# Mutational analysis of a minibinder against a putative zinc protease domain

The target is a putative ATP-dependent zinc protease domain-containing protein from Orrella marina; the sequence used may represent a single domain. The binding site centres on an exposed β-hairpin rich in basic residues, together with a neighbouring loop. All structures and binding effects described here are inferred by computation, and none has been measured.

Target sequence: MSAAPVSAAGQASSDKPGKSVRTKDLAIAGYVENVKIFPENLTFESRMDTGATTSSLNALNQKRFERAGKEWIRFDVIDPENDNKKVTLEREIVRNVRILRHDGNHQRRPVVRIGFCIGSSYREGDVSLQDRTELSYQLLVGRNHMKNLVLIDSAHKHLLGPDCPRP

Starting minibinder, 81 residues: QKPPPKVKVVLPKDPSIDPDEVADKLADNLQGDADEIIVVPPDYKKALDFYKELVENFKDDPEIRPHFDEIKEKIEEIKAQ

Backbone model:
């Protein structure tokens, strides 16, 4: 006995007037997906985090520097597909999140731009750099990288693999 | 043409809570996409000391200074309970 597949209507959600997004143009992603970042071609098992606007990446050994009058940051990420070896990246800082601490040791958390491949869709967007020793996922994908590209299936993981043309 | 910063000023309700732990947790979650995170200590004396330090260090900071009044209002909430 085969169950009849349920074909979703191609009509977009009515949550937002303007009608800029239709469901037939969206891929179904799980709540966890393998996402590739560019240009380094690093792939992370990532939480698809609809509760956050801005994506975040665990970035170790952060060192700020100046290049051509602009603030940049050099940092290490852990490459889970290469024996958890550290890979060094550099990005321009586009803004900072400042955390004003009661202990007086105020912190600045940099935000950079990184291109993500989710399924067959490529998008650049803001990424907040964290520096934490205990994270369940190295990469959390926020709404700015997901909007108008995916619907999240809260029951499944790994429905897509990254397969974008070279950007 | 940079957008105005989003600032989150929080007063925890429980006076035993470590405000820096709350600040770190809010930053980790980025729930409101905040650019500035300020957690007022829920103890009145510590909140006053924190406020004085912020004014001294950030009185010329165009992103923090506009929120000094909001921080003062949170401090008065502690006193008024």
């Amino acid at each position: 006995m085969s169950a009849a597949p349920v074909s979703a209507a191609g009509q977009a959600s009515s949550d937002k007037p303007g009608k800029s997004v239709r469901t037939k143009d969206l891929a179904i992603a799980g709540y966890v997906e393998n996402v590739k970042i560019f240009p380094e071609n690093l792939t992370f098992e990532s939480r698809m985090d609809t509760g956050a606007t801005t994506s975040s990446l665990n970035a170790l050994n952060q060192k700020r520097f100046e290049r051509a009058g602009k603030e940049w940051i050099r940092f290490d990420v852990i490459d889970p597909e290469n024996d958890n070896k550290k890979v060094t990246l550099e990005r321009e800082i586009v803004r900072n999140v400042r955390i004003l601490r009661h202990d007086g040791n105020h912190q600045r958390r940099p935000v950079v731009r990184i291109g993500f491949c989710i399924g067959s869709s490529y998008r650049e967007g803001d990424v907040s750099l964290q520096d934490r020793t205990e994270l369940s996922y190295q990469l959390l994908v926020g709404r700015n990288h997901m909007k108008n590209l995916v619907l999240i299936d809260s029951a499944h993981k790994h429905l897509l693999g990254p397969d974008c043309p070279r950007p | 043409q940079k957008p105005p910063p989003k600032v989150k000023v929080v007063l925890p309700k429980d006076p035993s809570i470590d405000p820096d732990e709350v600040a770190d947790k809010l930053a980790d979650n980025l729930q409101g996409d905040a650019d500035e995170i300020i957690v007022v200590p829920p103890d009145y004396k510590k909140a006053l000391d924190f406020y004085k330090e912020l004014v001294e260090n950030f009185k010329d900071d165009p992103e923090i200074r506009p929120h000094f009044d909001e921080i003062k209002e949170k401090i008065e909430e502690i006193k008024a309970q």

In the starting model, the binder's second strand pairs with the target's Arg98 and Leu100. Its first helix faces the target's Arg101 and Arg109, and its second helix covers Leu100 and His102. Each variant is compared with the baseline, the best design up to that point.

## 1. D33Y, F50Y and D61E

Once D33Y, F50Y and D61E are in the sequence, predicted affinity is far lower. In the baseline, the binder's loop residue Asp33 hydrogen-bonds to the target's Thr54 and forms a salt bridge with Arg95, which tyrosine cannot reproduce. The binder's Phe50 rests against the target's His102, and its Asp61 pairs with the target's Arg98. The variant cannot be placed reliably, and the loss cannot be assigned to any one mutation.

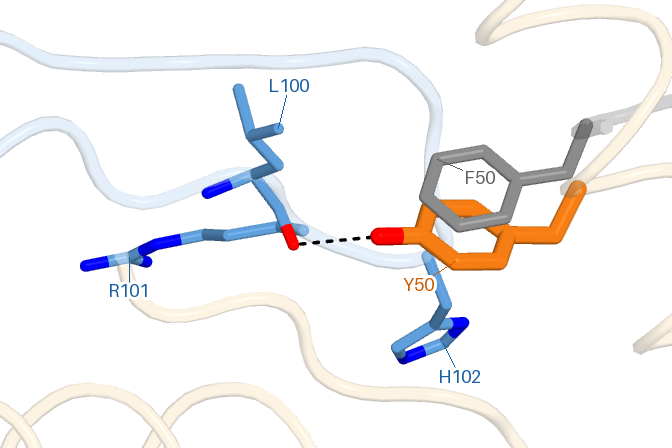
F50Y beside the target's Leu100, Arg101 and His102, with the old side chain in gray, the new one in orange and target residues in blue. Throughout, dashed lines are the polar contacts of just the one model drawn; a bond that most other predictions lack is treated as absent in the text.

## 2. D20S

With D20S, predicted binding goes down. Asp20, in the binder's first helix, forms a salt bridge with the target's Arg101 and hydrogen-bonds to the backbone of His102 and Asp103. Serine would relieve the nearby like charge of the target's Asp103, but giving up the salt bridge plausibly costs more. No dependable pose emerges to confirm this.

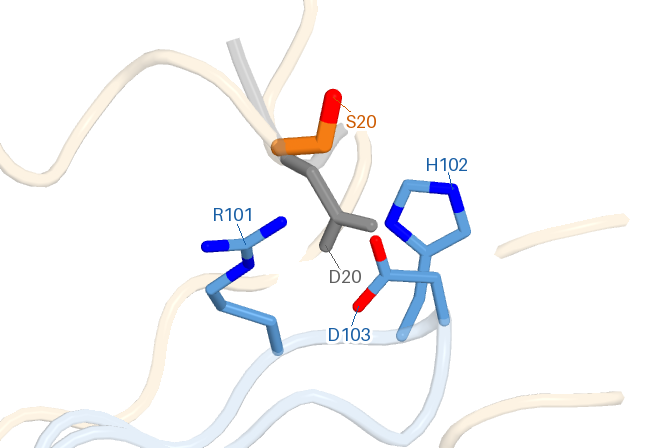
D20S near the target's Arg101, His102 and Asp103.

## 3. L30Q, D33L and L54M

The combination of L30Q, D33L and L54M is flagged for a large predicted loss of affinity. The binder's Leu30 only grazes the target, whereas its Leu54 lies against the target's Leu100. Leucine at binder position 33 removes the charge that paired with the target's Arg95. Both variants lacking Asp33 fare badly, but each carries other mutations, and this one too has no trustworthy pose.

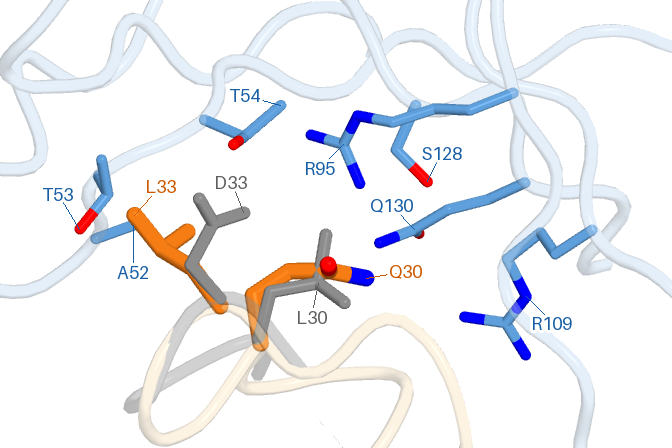
L30Q and D33L laid onto the baseline pose, near the target's Thr53, Thr54, Arg95 and Ser128.

## 4. E36D

Relative to the baseline, predicted binding probably deteriorates with E36D. Glu36, on the binder's pairing strand, lies along the target's Arg98 and forms a salt bridge with it. Aspartate keeps the charge but has less reach and a lower propensity for β-strands. Either could matter, although the variant's placement is too uncertain to tell.

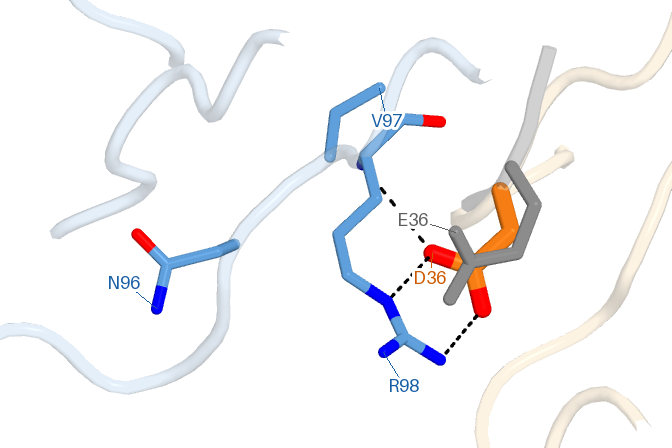
E36D opposite the target's Asn96, Val97 and Arg98.

## 5. D28W

For D28W, the model expects binding to fall. Asp28, in the binder's first helix, forms salt bridges with the target's Arg109 and Arg132. Tryptophan puts a bulky, uncharged ring into this polar setting, and the complex is not modelled with confidence. The variant does not separate the cost of added bulk from that of lost charge.

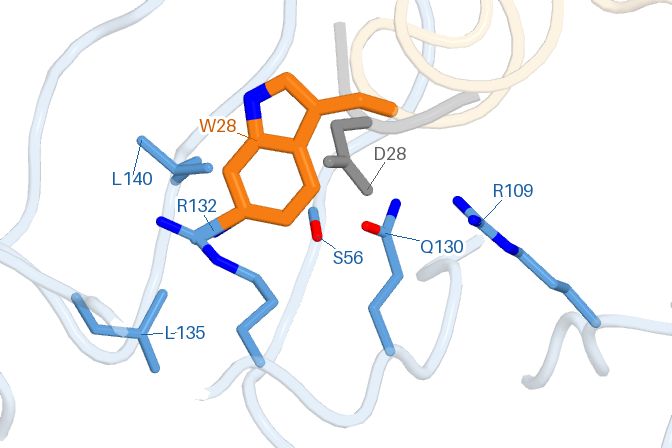
D28W among target residues including Arg109, Gln130 and Arg132.

## 6. D20E

Once D20E is introduced, computed affinity is far lower, and no convincing pose is found. Glutamate retains the charge with which the binder's Asp20 engages the target's Arg101, but extends it by a methylene group. Together with D20S, this suggests that the starting pose needs both the charge and the length of aspartate to fit the tip of the target's hairpin.

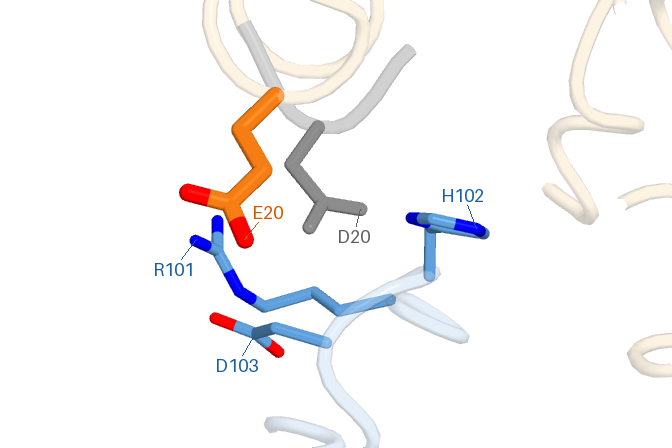
D20E laid onto the baseline pose, beside the target's Arg101, His102 and Asp103.

## 7. F58N

With F58N, predicted binding drops sharply. Phe58, in the binder's second helix, covers the target's Leu100 and His106. The variant's position is unresolved, but a small polar amide would be a poor cover for leucine and might also weaken the binder's own helical packing.

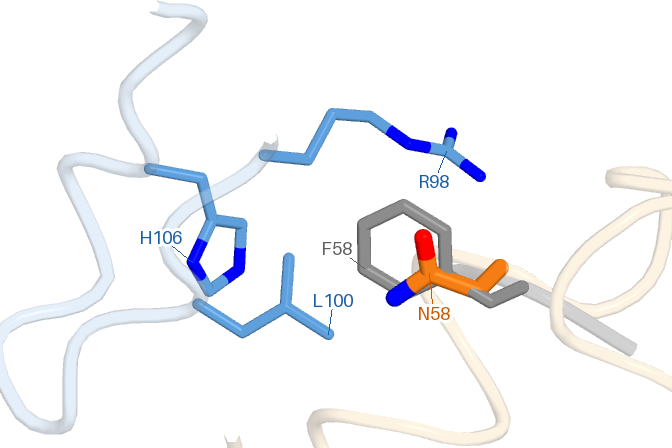
F58N laid onto the baseline pose, near the target's Arg98, Leu100 and His106.

## 8. I37L, L54V and D61Q

I37L, L54V and D61Q together register a predicted loss of affinity. The binder's Ile37 makes backbone hydrogen bonds with the target's Arg98 and Leu100, and leucine favors strands less strongly. Valine at binder position 54 offers less surface to the target's Leu100, while glutamine at 61 cannot form the salt bridge with Arg98. All are plausible costs, which this unreliably placed variant cannot distinguish.

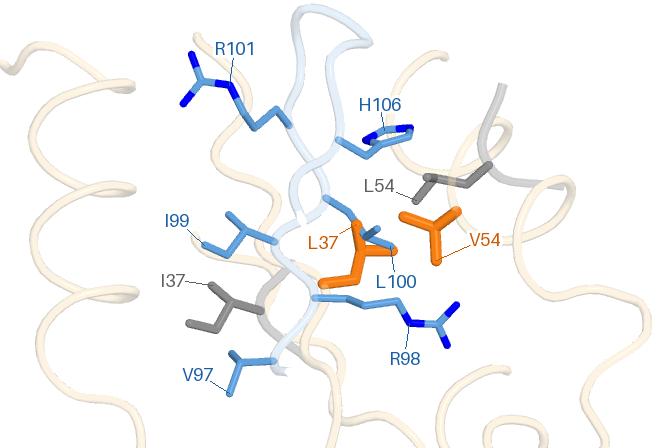
I37L and L54V laid onto the baseline pose, along the target's Val97 to Arg101 and His106.

## 9. F50K

Against the baseline, predicted binding improves greatly with F50K. Where the binder's Phe50 simply rested on the target's His102, lysine keeps that contact and adds a hydrogen bond to the histidine's backbone. A flexible chain ending in a donor appears well suited to this exposed turn.

The pose also shifts, so the gain may not be purely local. The binder's Asp24 gains a salt bridge with the target's Arg109, and its Asp28 pairs backbone to backbone with the target's Thr53. Meanwhile, the binder's Pro19 and Asp20 leave the target's His102. F50K is carried forward.

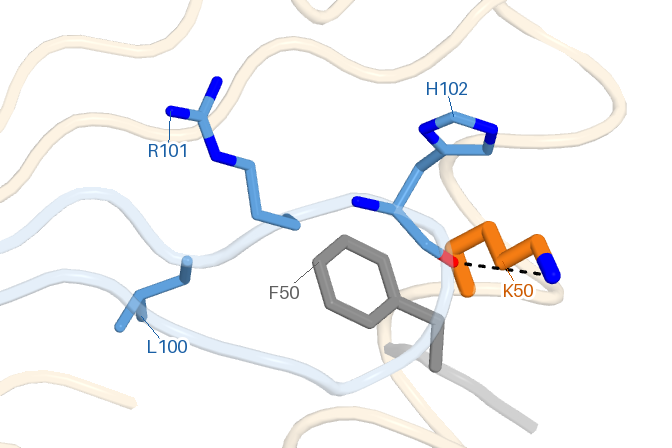
F50K beside the target's Leu100, Arg101 and His102.

## 10. D28N, P41F and L54F

For D28N, P41F and L54F together, the model expects binding to rise. The binder's Asn28 gives up the salt bridge with the target's Arg109 but preserves backbone bonds to Thr53 and Thr54. Its Phe41 reaches the target's His102, where proline made no persistent contact. Its Phe54 keeps leucine's contact with the target's Leu100, and adds packing and a backbone hydrogen bond with His102.

Elsewhere, the binder's Val40 pairs with the backbone of the target's Leu100, and its Glu53 and Asn57 hydrogen-bond to His102, although its Asp24 loses the target's Arg101. Closer enclosure of the hairpin tip may explain the gain, but no mutation can be credited alone. All three enter the baseline.

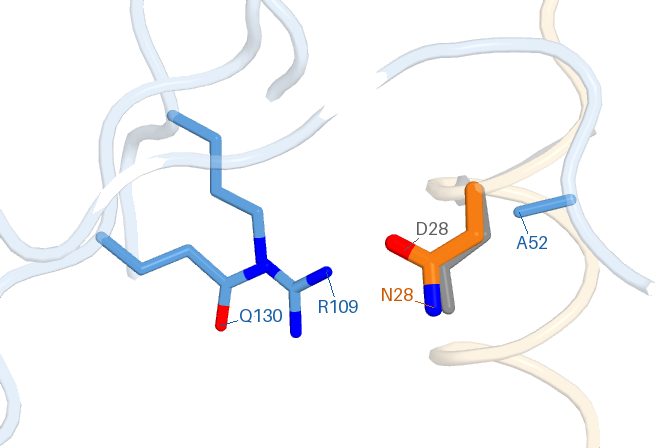
D28N near the target's Ala52, Arg109 and Gln130.

## 11. E36M

Once E36M is in place, predicted affinity is essentially unchanged. In the current pose, the binder's Glu36 no longer has its original salt bridge; it bonds through its backbone to the target's Asn96 and Arg98 and touches Val97. Methionine does the same, suggesting that the charge is now dispensable. The baseline keeps glutamate.

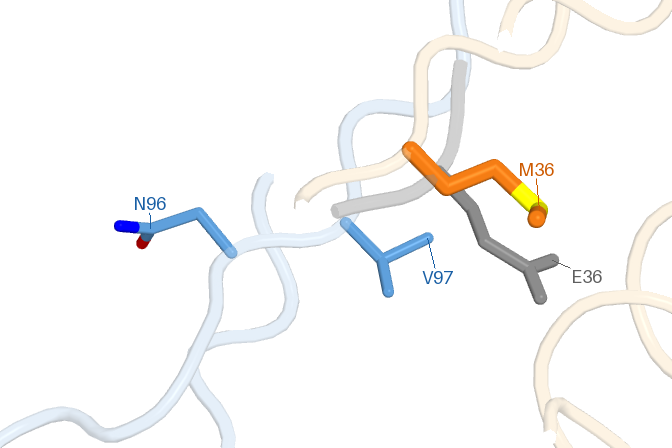
E36M opposite the target's Asn96 and Val97.

## 12. A27V, N29A and E53R

With A27V, N29A and E53R, predicted binding goes down. The binder's Val27 leans on the target's Arg109 just as alanine did. The binder's Asn29, however, had hydrogen-bonded to the target's Gly51, Thr53 and Arg143 and packed against Ala52, and alanine retains only a faint contact with Thr53. Arginine at binder position 53 loses glutamate's hydrogen bond to the target's His102. The lost polar contacts probably outweigh small gains elsewhere, though their separate contributions are unknown. The variant is set aside.

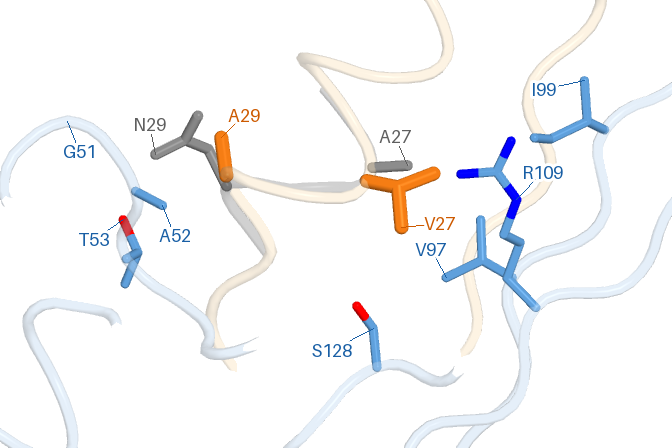
N29A and A27V near target residues including Gly51, Ala52, Thr53 and Arg109.

## 13. E36V

E36V brings a predicted gain in affinity. The binder's Val36 keeps the backbone bonds to the target's Asn96 and Arg98 and even loses the contact with Val97, so contacts do not explain the improvement. β-branched valine may stabilize the pairing strand. That would fit the neutral result for methionine and, in the earlier pose, the probable loss with aspartate. E36V joins the baseline.

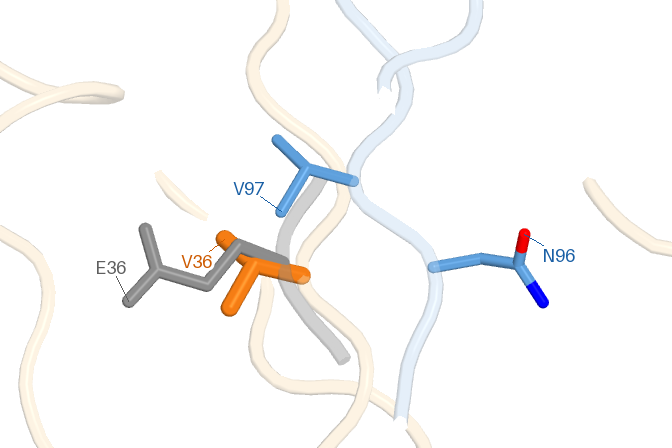
E36V opposite the target's Asn96 and Val97.

## 14. E53T

Relative to the baseline, predicted binding stays about the same with E53T. The binder's Glu53 now only brushes the target's His102, whereas threonine packs against it. The binder's Asn57 gains a hydrogen bond to the backbone of the target's Asp103, while its Phe54 loses the backbone bond to His102. These changes may offset one another, and the mutation is not retained.

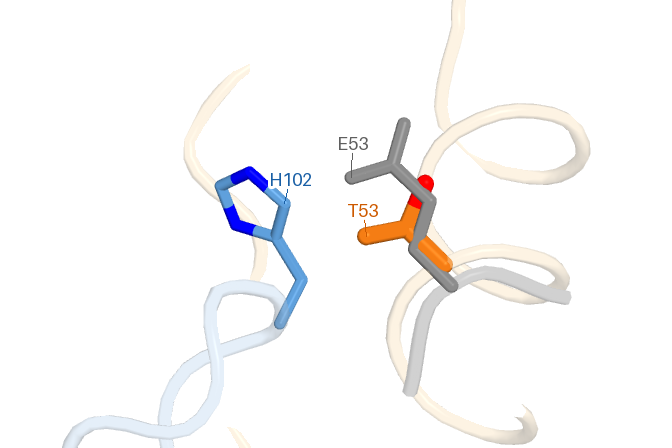
E53T beside the target's His102.

## 15. E63G

For E63G, the model expects binding to hold. The binder's loop residue Glu63 forms salt bridges with the target's Arg98 and Arg108, and glycine makes no lasting contact. These ion pairs may contribute little because they are exposed to solvent, or because the binder's Asp61 also serves the target's Arg98. The baseline is unchanged.

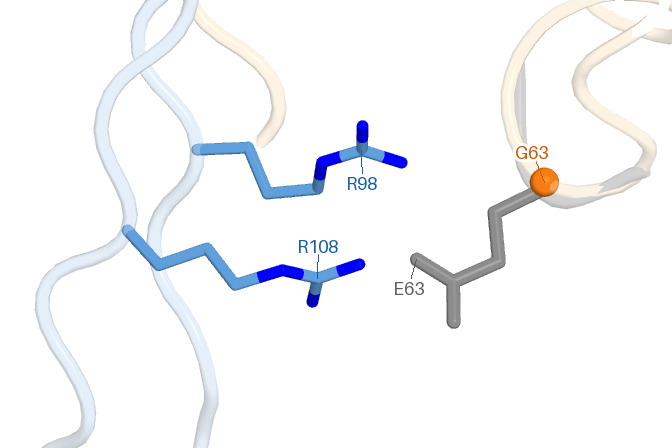
E63G near the target's Arg98 and Arg108.

## The resulting design and the target's preferences

The best design is variant 13, which carries D28N, E36V, P41F, F50K and L54F. Its interface is modelled with confidence, and its predicted binding is far better than that of the start.

Final sequence: QKPPPKVKVVLPKDPSIDPDEVADKLANNLQGDADVIIVVFPDYKKALDKYKEFVENFKDDPEIRPHFDEIKEKIEEIKAQ

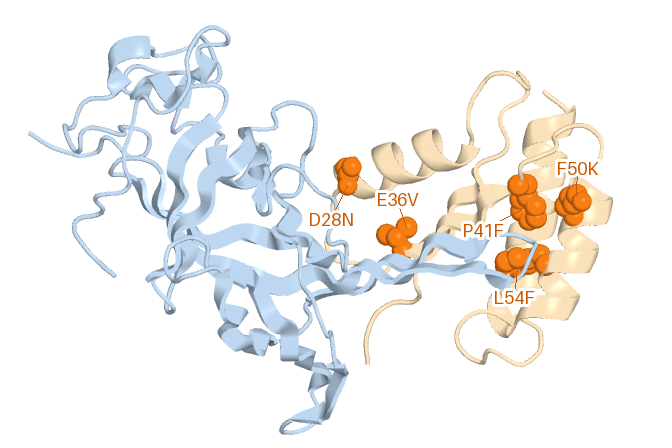
The final complex, with the target in pale blue, the binder in pale orange and side chains that differ from the start as orange spheres.

The predictions favor a binder that extends the target's sheet and encloses its hairpin tip. Binder residues Val36, Ile38 and Val40 pair with the backbone of the target's Asn96, Arg98 and Leu100, and a β-branched residue is preferred at position 36. Large hydrophobic side chains, the binder's Phe54, Phe58 and Ile64, cover the target's Leu100. The target's His102 is surrounded by the binder's Phe41, Phe54, Asn57 and Lys50, the last being the most beneficial single mutation.

On the other flank, the models favor compact polar residues. The binder's Asn28 and Asn29 engage the target's Gly51 to Thr54 loop, while its Asp20 and Asp24 pair with the target's Arg101 and Arg109. At the edge, the binder's Asp61 meets the target's Arg98, and its Glu63 appears optional.

The predictions argue against a small polar residue at binder position 58, tryptophan at 28, and serine or glutamate at 20, although these were tested only in the starting pose. More tentatively, they discourage aspartate at 36 and removal of the amide at 29. Despite the site's many arginines, backbone pairing and a close fit around the target's Leu100 and His102 appear to matter more than preserving every salt bridge.